The target is a DUF1488 family protein from Paraburkholderia, with this sequence: MSSIPLIWAAVPHNSDGVVFQIQLGRGLQRFHVSRRVLEDVFELERKASDARQLEFFYVHEQRILARASAKRATASSTTVSLRPADFGVSNDSERWARPSGIAHGLV

The starting design is an 86-residue minibinder: SNREYIEKRLKKIRKAKNDKELKKLAKEQAKAVAEGLKEMGIELSEKEAEKKLTKAFILYLSLYKEGLINSDEQGYVFILHQLKAN

Structure prediction before any mutation:
Amino acid sequence: MSSIPLIWAAVPHNSDGVVFQIQLGRGLQRFHVSRRVLEDVFELERKASDARQLEFFYVHEQRILARASAKRATASSTTVSLRPADFGVSNDSERWARPSGIAHGLV
Amino acid sequence: SNREYIEKRLKKIRKAKNDKELKKLAKEQAKAVAEGLKEMGIELSEKEAEKKLTKAFILYLSLYKEGLINSDEQGYVFILHQLKAN
């Protein structure tokens, strides 16, 4: 139960955070974690590129997916938005690391 | 450079007309990808790398066509993560 299947994640053309899809029960649910959440809750730098937002999402993937799964939609909405309030429970700071594996590249 | 190489490969992926062409592209890159992942401590055979690359390219293209991946840098980050997953 500690791992939620992430299907995909991407940064839409408006550069406002990360849209992603996970498997919940028998179906797939699309979510959106806003740029504001990445900046205010997870301390992403202002003016971060789309690639940087995606890298940052992967660094914090486990925490973001846990909150997404807990906020399951009750309506027929196709995308559930995550807000800073969804992360309002204080966590002691984890050792935040830049996504070094991605920065050091496969090729 | 690696960036220029990646951009050329992503452009070829975007021109592919079907999954067979994506698999062919994945096969062409599989050896280099397996070697690069080994340097990162990830052991994949060339055949395993081809399989993961094929799946990554198919998903990348789907997201690109939907307008969700719009830059080469994002595309690279996406594909690398797919190779490191599972």

The site has two neighbouring parts. One is a target strand carrying W8 and A10, which runs into a loop at V11, P12 and H13, with R30 on another strand. The other is a helical surface that includes target D50, A51, L54, E55, Y58 and E61.

From helix 3 of the binder, L59 and L63 rest on target W8, and E66 forms a salt bridge with target R30. The binder's next loop follows the target's strand and loop, and helix 4 lies against the helical surface. All structures and binding effects described here are computed, and none has been measured. Each candidate mutates the working design, meaning the best binder so far.

## Candidate 1: L59I/Q74A/F78H

Binder L59 rests on target W8, Q74 hydrogen-bonds to the backbone of target V11, and F78 grazes target W8, A9, L54 and Y58. The predicted outcome is a large loss of affinity. No reliable bound arrangement emerges, so there are no new contacts to help apportion blame.

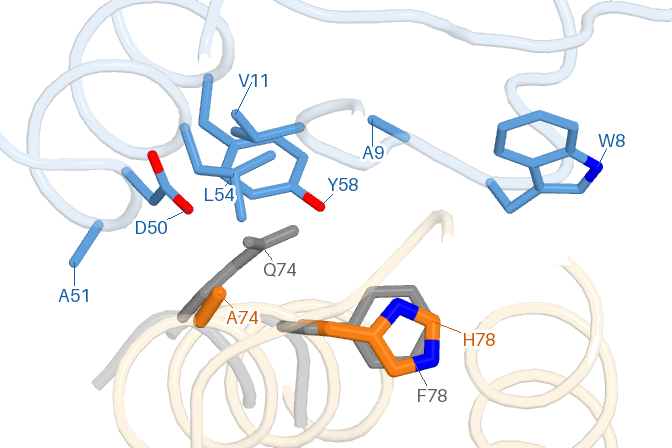
Q74A and F78H near target W8, V11, L54 and Y58, with old side chains gray, new ones orange and target residues blue. Each close-up shows one of several predicted models, with close polar atoms joined by dashes; the description keeps to bonds found in a majority of the models.

## Candidate 2: N2R/R3K/Q74A

Binder N2 and R3, in helix 1, have no steady contact with the target, while Q74 bonds to target V11. These mutations make the binder much worse in the prediction, again without a dependable pose. In this background the glutamine's hydrogen bond may be needed to hold the target loop, although Q74A is not tested alone.

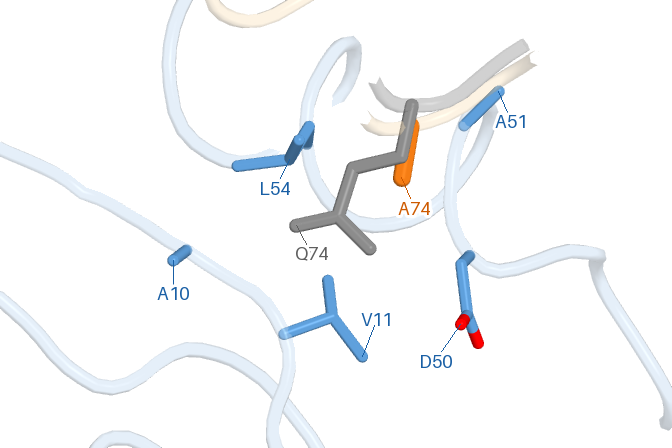
Q74A beside target V11, D50 and L54.

## Candidate 3: I69M

I69 sits in the binder loop, against target A10. If I69M is made, the binder is expected to bind far better, and this becomes the working design.

M69 keeps that contact and adds a backbone-to-backbone hydrogen bond with target V11. Binder L68 now reaches target A10 and Q74 reaches target L54, though H81 loses its hydrogen bond to target E61. Methionine lacks isoleucine's branch next to the backbone, which may let the loop settle closer to the target.

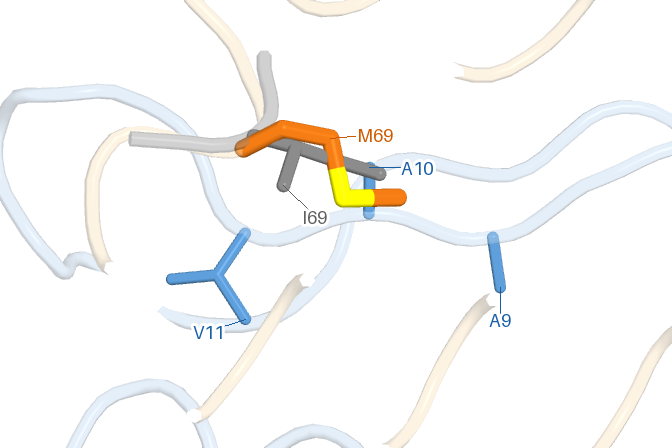
I69M beside target A9, A10 and V11.

## Candidate 4: L63M/E66L/F78Y

Binder L63 lies on target W8, E66 pairs with target R30, and F78 lightly touches both parts of the site. This variant will presumably bind much more weakly than the working design.

M63 still meets target W8 and Y78 stays marginal, but uncharged L66 cannot keep the salt bridge. Binder L59 also leaves target W8, and G67 loses its backbone hydrogen bond to target H13. The missing charge pair is one plausible cause among several.

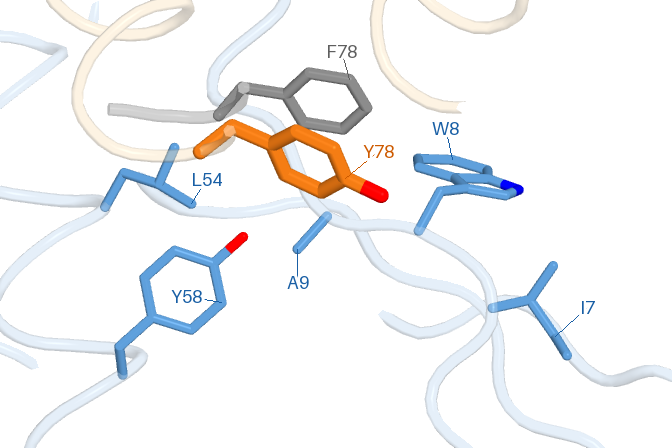
F78Y among target I7, W8, A9, L54 and Y58.

## Candidate 5: L59V/L63W/Q82W

Both binder leucines contact target W8, and Q82 in helix 4 brushes target I7. The prediction flags a possible large loss of affinity. The binder cannot be placed with confidence, so crowding by the bulky tryptophans is only a guess.

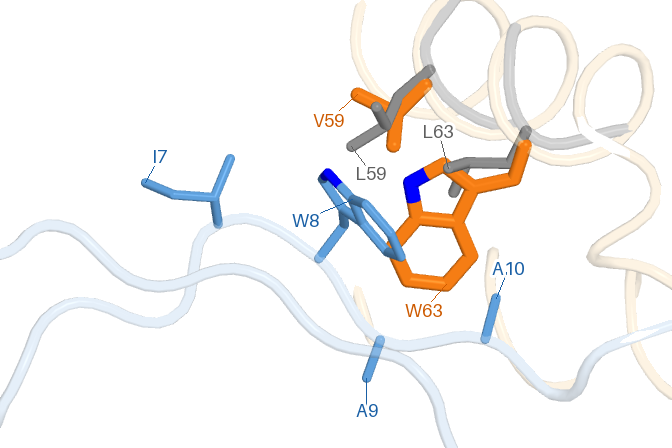
L63W and L59V near target I7 and W8, with the variant laid onto the earlier design's pose.

## Candidate 6: L63V/E73F/Q74I

Binder L63 meets target W8, and E73 grazes target A51. Q74 bonds to target V11 and leans on target D50 and L54. The computed result is a steep drop in affinity.

V63 and I74 keep the old packing partners, and F73 settles on target A51. However, isoleucine cannot make the side-chain hydrogen bond, and binder M69 loses its own bond to target V11. Binder N70 gains bonds to target V11 and D50, suggesting a loop that has shifted into a less favorable position.

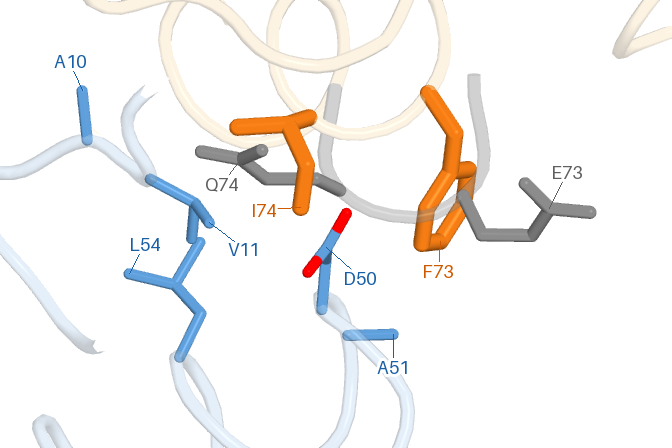
Q74I and E73F near target V11, D50, A51 and L54.

## Candidate 7: N70D

N70, in the binder loop, lies against target H13. With N70D, the binder is modelled to bind about as well as before, and the mutation is not kept. D70 adds a hydrogen bond to that histidine, but such a bond may only repay the cost of pulling the charged group away from water.

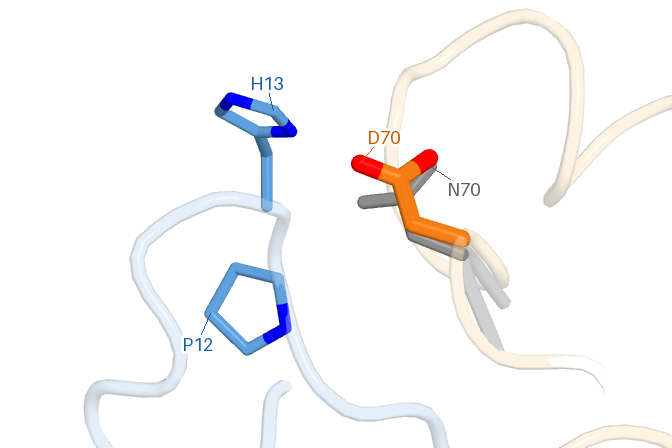
N70D beside target P12 and H13.

## Candidate 8: L59I/Q74M/F78Y

Binder L59 touches target W8, Q74 bonds to target V11, and F78 makes only glancing contacts. If these mutations are made, binding is predicted to be far worse.

I59 and Y78 both lie on target W8, while M74 touches target V11 and D50 without the hydrogen bond. Binder L68 and M69 leave target A10, and G67 loses its bond to target H13. This loosening of the loop probably outweighs the added aromatic contact.

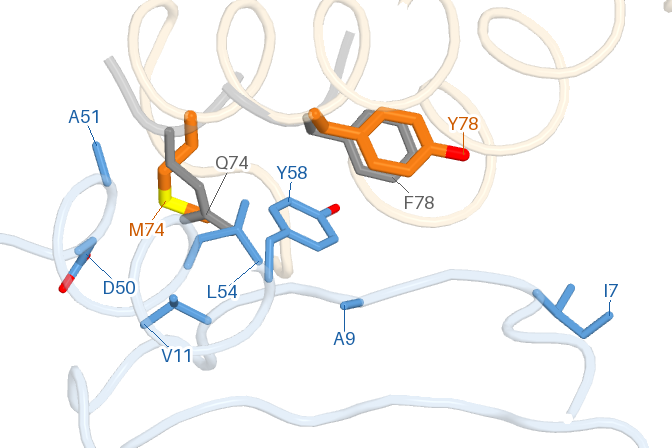
Q74M and F78Y near target V11, D50, L54 and Y58.

## Candidate 9: F78I

Binder F78, in helix 4, only skims target W8, A9, L54 and Y58. The F78I variant is expected to bind much more weakly than the working design.

I78 presses on target A10 and L54, while binder L68 loses the former and Q74 the latter. The branched side chain may displace its neighbours where a flat phenyl ring fits among them. A residue with faint contacts can still matter.

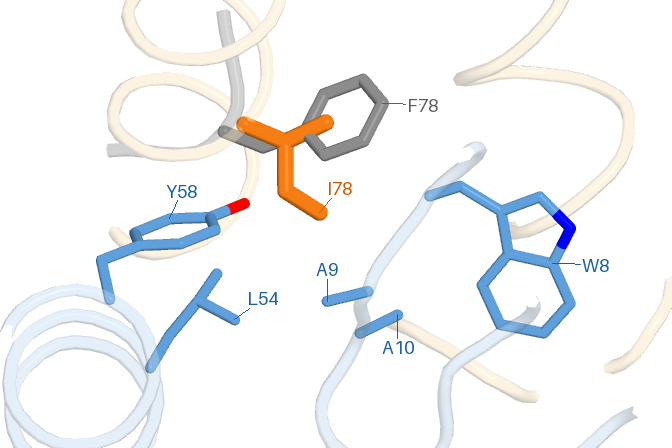
F78I among target W8, A10, L54 and Y58.

## Candidate 10: G67P/L68H/Q74E

Binder G67 shares a backbone hydrogen bond with target H13, L68 nestles among target W8, A10, P12 and V19, and Q74 bonds to target V11. The computation points to a possible large affinity loss and yields no trustworthy pose. Proline restricts the backbone, histidine brings polarity to a nonpolar patch, and glutamate adds negative charge near target D50. Any of these could contribute.

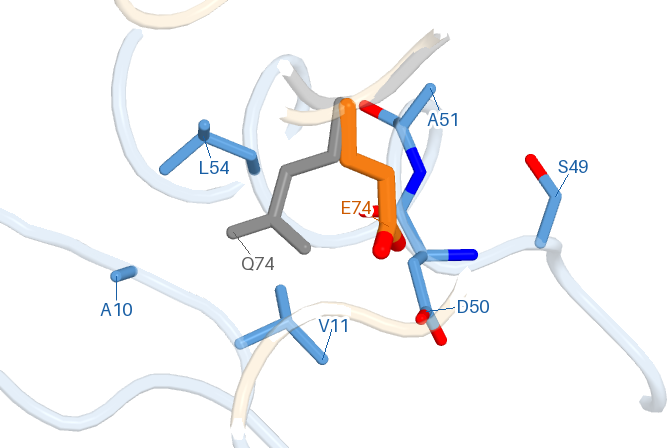
Q74E near target V11, D50 and L54, with the variant laid onto the earlier design's pose.

## Candidate 11: S71K/V77Y/H81Y

Binder S71 grazes target D50, V77 sits among target A51, L54, E55 and Y58, and H81 rests on target Y58. The predicted outcome is a large fall in affinity.

K71 gains a salt bridge to target D50, and Y81 stays on target Y58. Y77, however, retains only target A51, and binder Q74 loses its packing against target D50 and L54. A tyrosine at 77 may be too large to let the helices lie close.

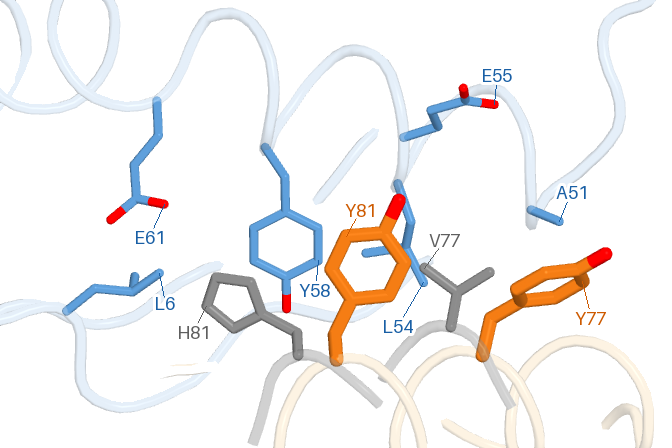
V77Y and H81Y against target A51, L54, E55, Y58 and E61.

## Candidate 12: L59F

Binder L59 contacts target W8 from helix 3. L59F makes predicted binding much worse. F59 keeps that contact and also reaches target I7, so the contacts do not explain the result. The position may simply suit a smaller, aliphatic side chain.

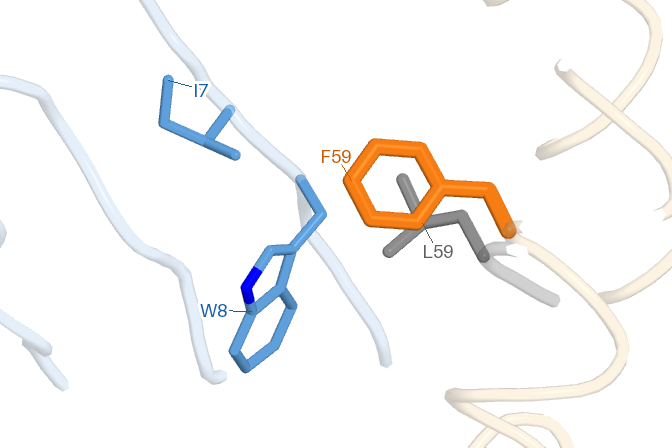
L59F beside target I7 and W8.

## Candidate 13: L59I/L63N/Q74A

Binder L59 and L63 lie on target W8, while Q74 bonds to target V11 and touches target D50 and L54. If all three are mutated, the binder is predicted to bind better. They join I69M in the working design.

I59 and N63 stay on target W8, and N63 also reaches target A10. A74 keeps only target D50, but its neighbours close in: M69 meets target L54, S71 meets target D50, and F78 meets target W8.

Q74A also appears in candidates 1 and 2, which fare badly. Here the M69 backbone already holds target V11, which may make the glutamine dispensable and let a small residue bring the surfaces closer. No single mutation can be given the credit.

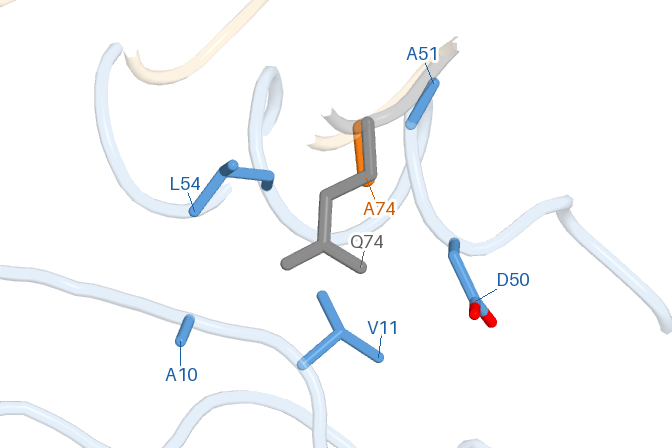
Q74A near target A10, V11, D50 and L54.

## Candidate 14: E66K/L68I/S71G

Binder E66 pairs with target R30, L68 contacts target W8, A10 and P12, and S71 touches target D50. This variant will presumably bind far more weakly than the working design, and its placement is uncertain. Lysine could repel target R30, while the other mutations could reshape or loosen the binder loop.

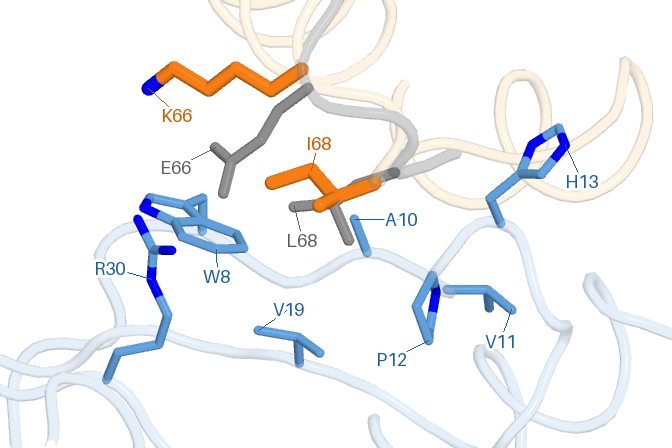
L68I and E66K near target W8, A10, P12 and R30.

## Candidate 15: R9L/K55V/N70D

Binder R9 in helix 1 and K55 in helix 3 make no lasting target contact, while N70 now hydrogen-bonds to target H13. The prediction flags these mutations as possibly neutral for affinity, and they are not carried forward. Binder L9 and V55 stay out of the interface and D70 keeps the bond, consistent with candidate 7.

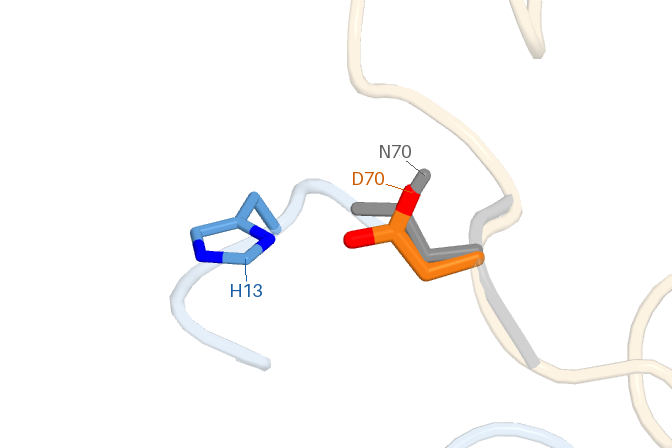
N70D beside target H13.

## Candidate 16: K51E/N63L/F78H

Binder K51, in helix 3, has no steady target partner. N63 touches target W8 and A10, and F78 lies on target W8. The computed outcome is a large loss of affinity.

Binder E51 stays clear, L63 touches only target W8, and H78 merely brushes target L54 and Y58. M69 loses its packing on target A10 and L54 and its bond to target V11. This suggests that N63, F78 or both help support the binder loop.

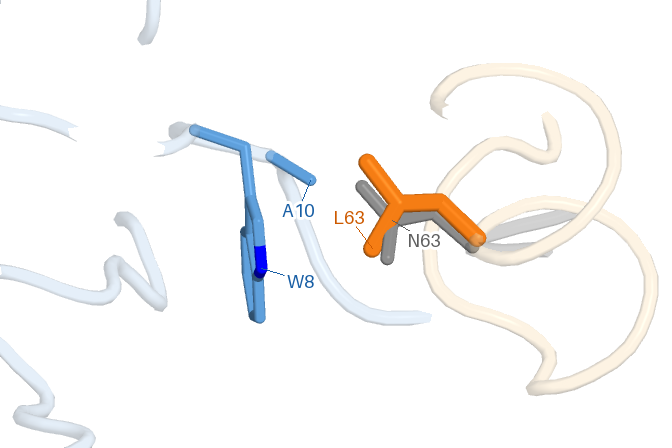
N63L beside target W8 and A10.

## Candidate 17: I59F/V77R/H81V

Binder I59 touches target W8, and V77 fits against target L54, E55 and Y58. H81 rests on target Y58 and again bonds to target E61. Together the mutations make modelled binding far worse, with no convincing pose. Extra bulk at 59 and 77 echoes candidates 12 and 11, and valine at 81 cannot supply a side-chain hydrogen bond, so several causes are plausible.

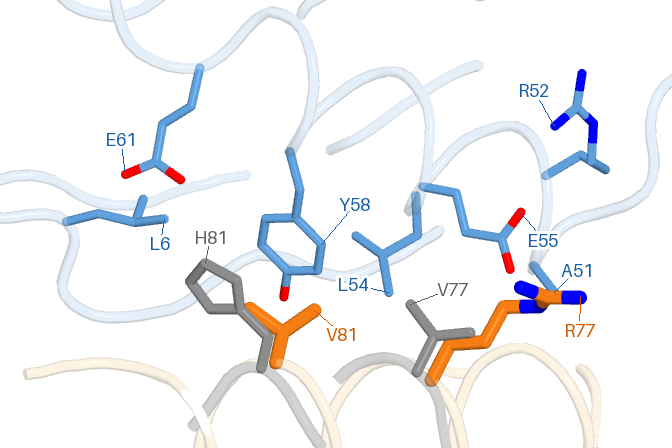
V77R and H81V near target L54, E55, Y58 and E61, with the variant laid onto the earlier design's pose.

## Candidate 18: R3Y/I59L/N63Y

Binder R3 has no stable target contact, I59 meets target W8, and N63 meets target W8 and A10. With these mutations, the binder is expected to bind much worse, and no reliable complex emerges. Since leucine at 59 serves in earlier working designs, the large ring at 63 is the likeliest culprit, though it is not isolated.

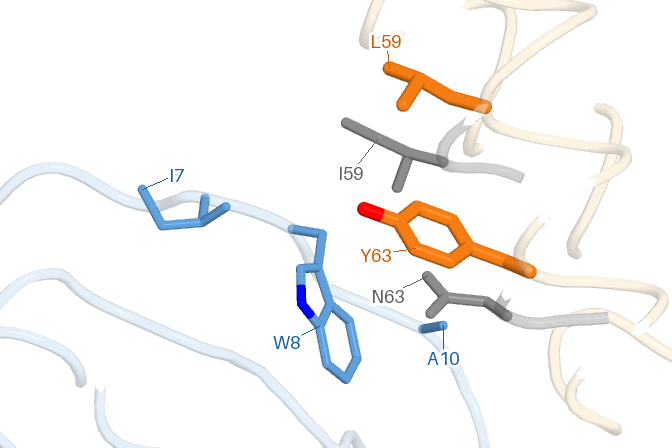
N63Y and I59L near target I7, W8 and A10.

## Candidate 19: G67Y/A74L/F78A

Binder G67 bonds to the backbone of target H13, A74 touches target D50, and F78 rests on target W8. The variant is predicted to bind far more weakly than the working design, and its pose is unresolved. The loop may need glycine's backbone freedom, leucine may crowd position 74, or removing the ring at 78 may leave a gap.

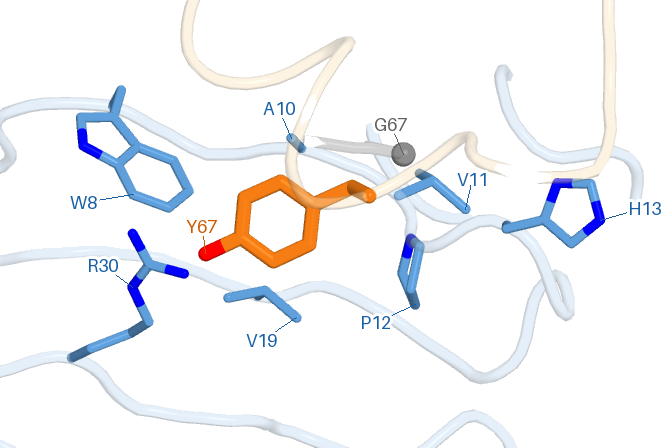
G67Y near target P12, H13 and R30, with the variant laid onto the earlier design's pose.

## What this target wants

The best design overall is candidate 13, which carries L59I/L63N/I69M/Q74A relative to the start. It is predicted to bind far better than the starting design, and its interface is modelled with confidence.

Its sequence is: SNREYIEKRLKKIRKAKNDKELKKLAKEQAKAVAEGLKEMGIELSEKEAEKKLTKAFIIYLSNYKEGLMNSDEAGYVFILHQLKAN

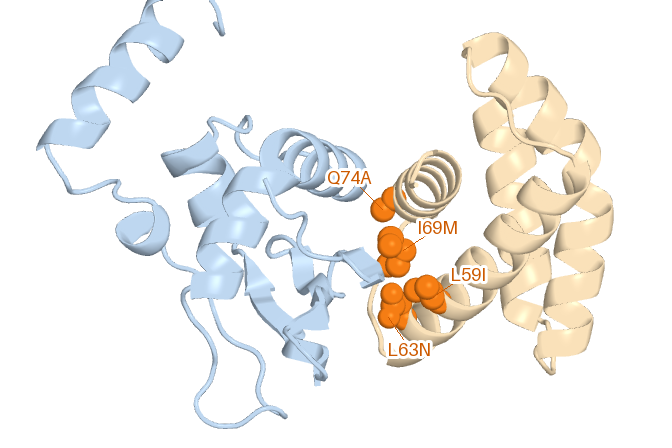
The final complex, with the target pale blue, the binder pale orange and side chains that differ from the start as orange spheres.

The predictions favor a binder loop that lies close along target A10 to H13. G67 and M69 supply backbone hydrogen bonds, and L68 and M69 supply nonpolar packing. Methionine at 69 is the only improvement shown by a single mutation. Position 70 accepts asparagine or aspartate opposite target H13.

Around target W8, they favor leucine or isoleucine at binder position 59, a modest side chain such as asparagine at 63, and phenylalanine at 78, with E66 paired to target R30. Against the target's helical surface, they favor compact residues at binder positions 71 and 77, with H81 reaching target Y58 and E61. Alanine at 74 is favored only in the company of I59, N63 and M69.

The predictions argue directly against phenylalanine at 59 and isoleucine at 78. Less certainly, because the mutations come in groups, they argue against large side chains at 63 and 77, longer nonpolar ones at 74, other replacements for F78, and giving up E66 or G67. Throughout, a new contact seems to be worth little if it unseats the loop or pushes the helices apart.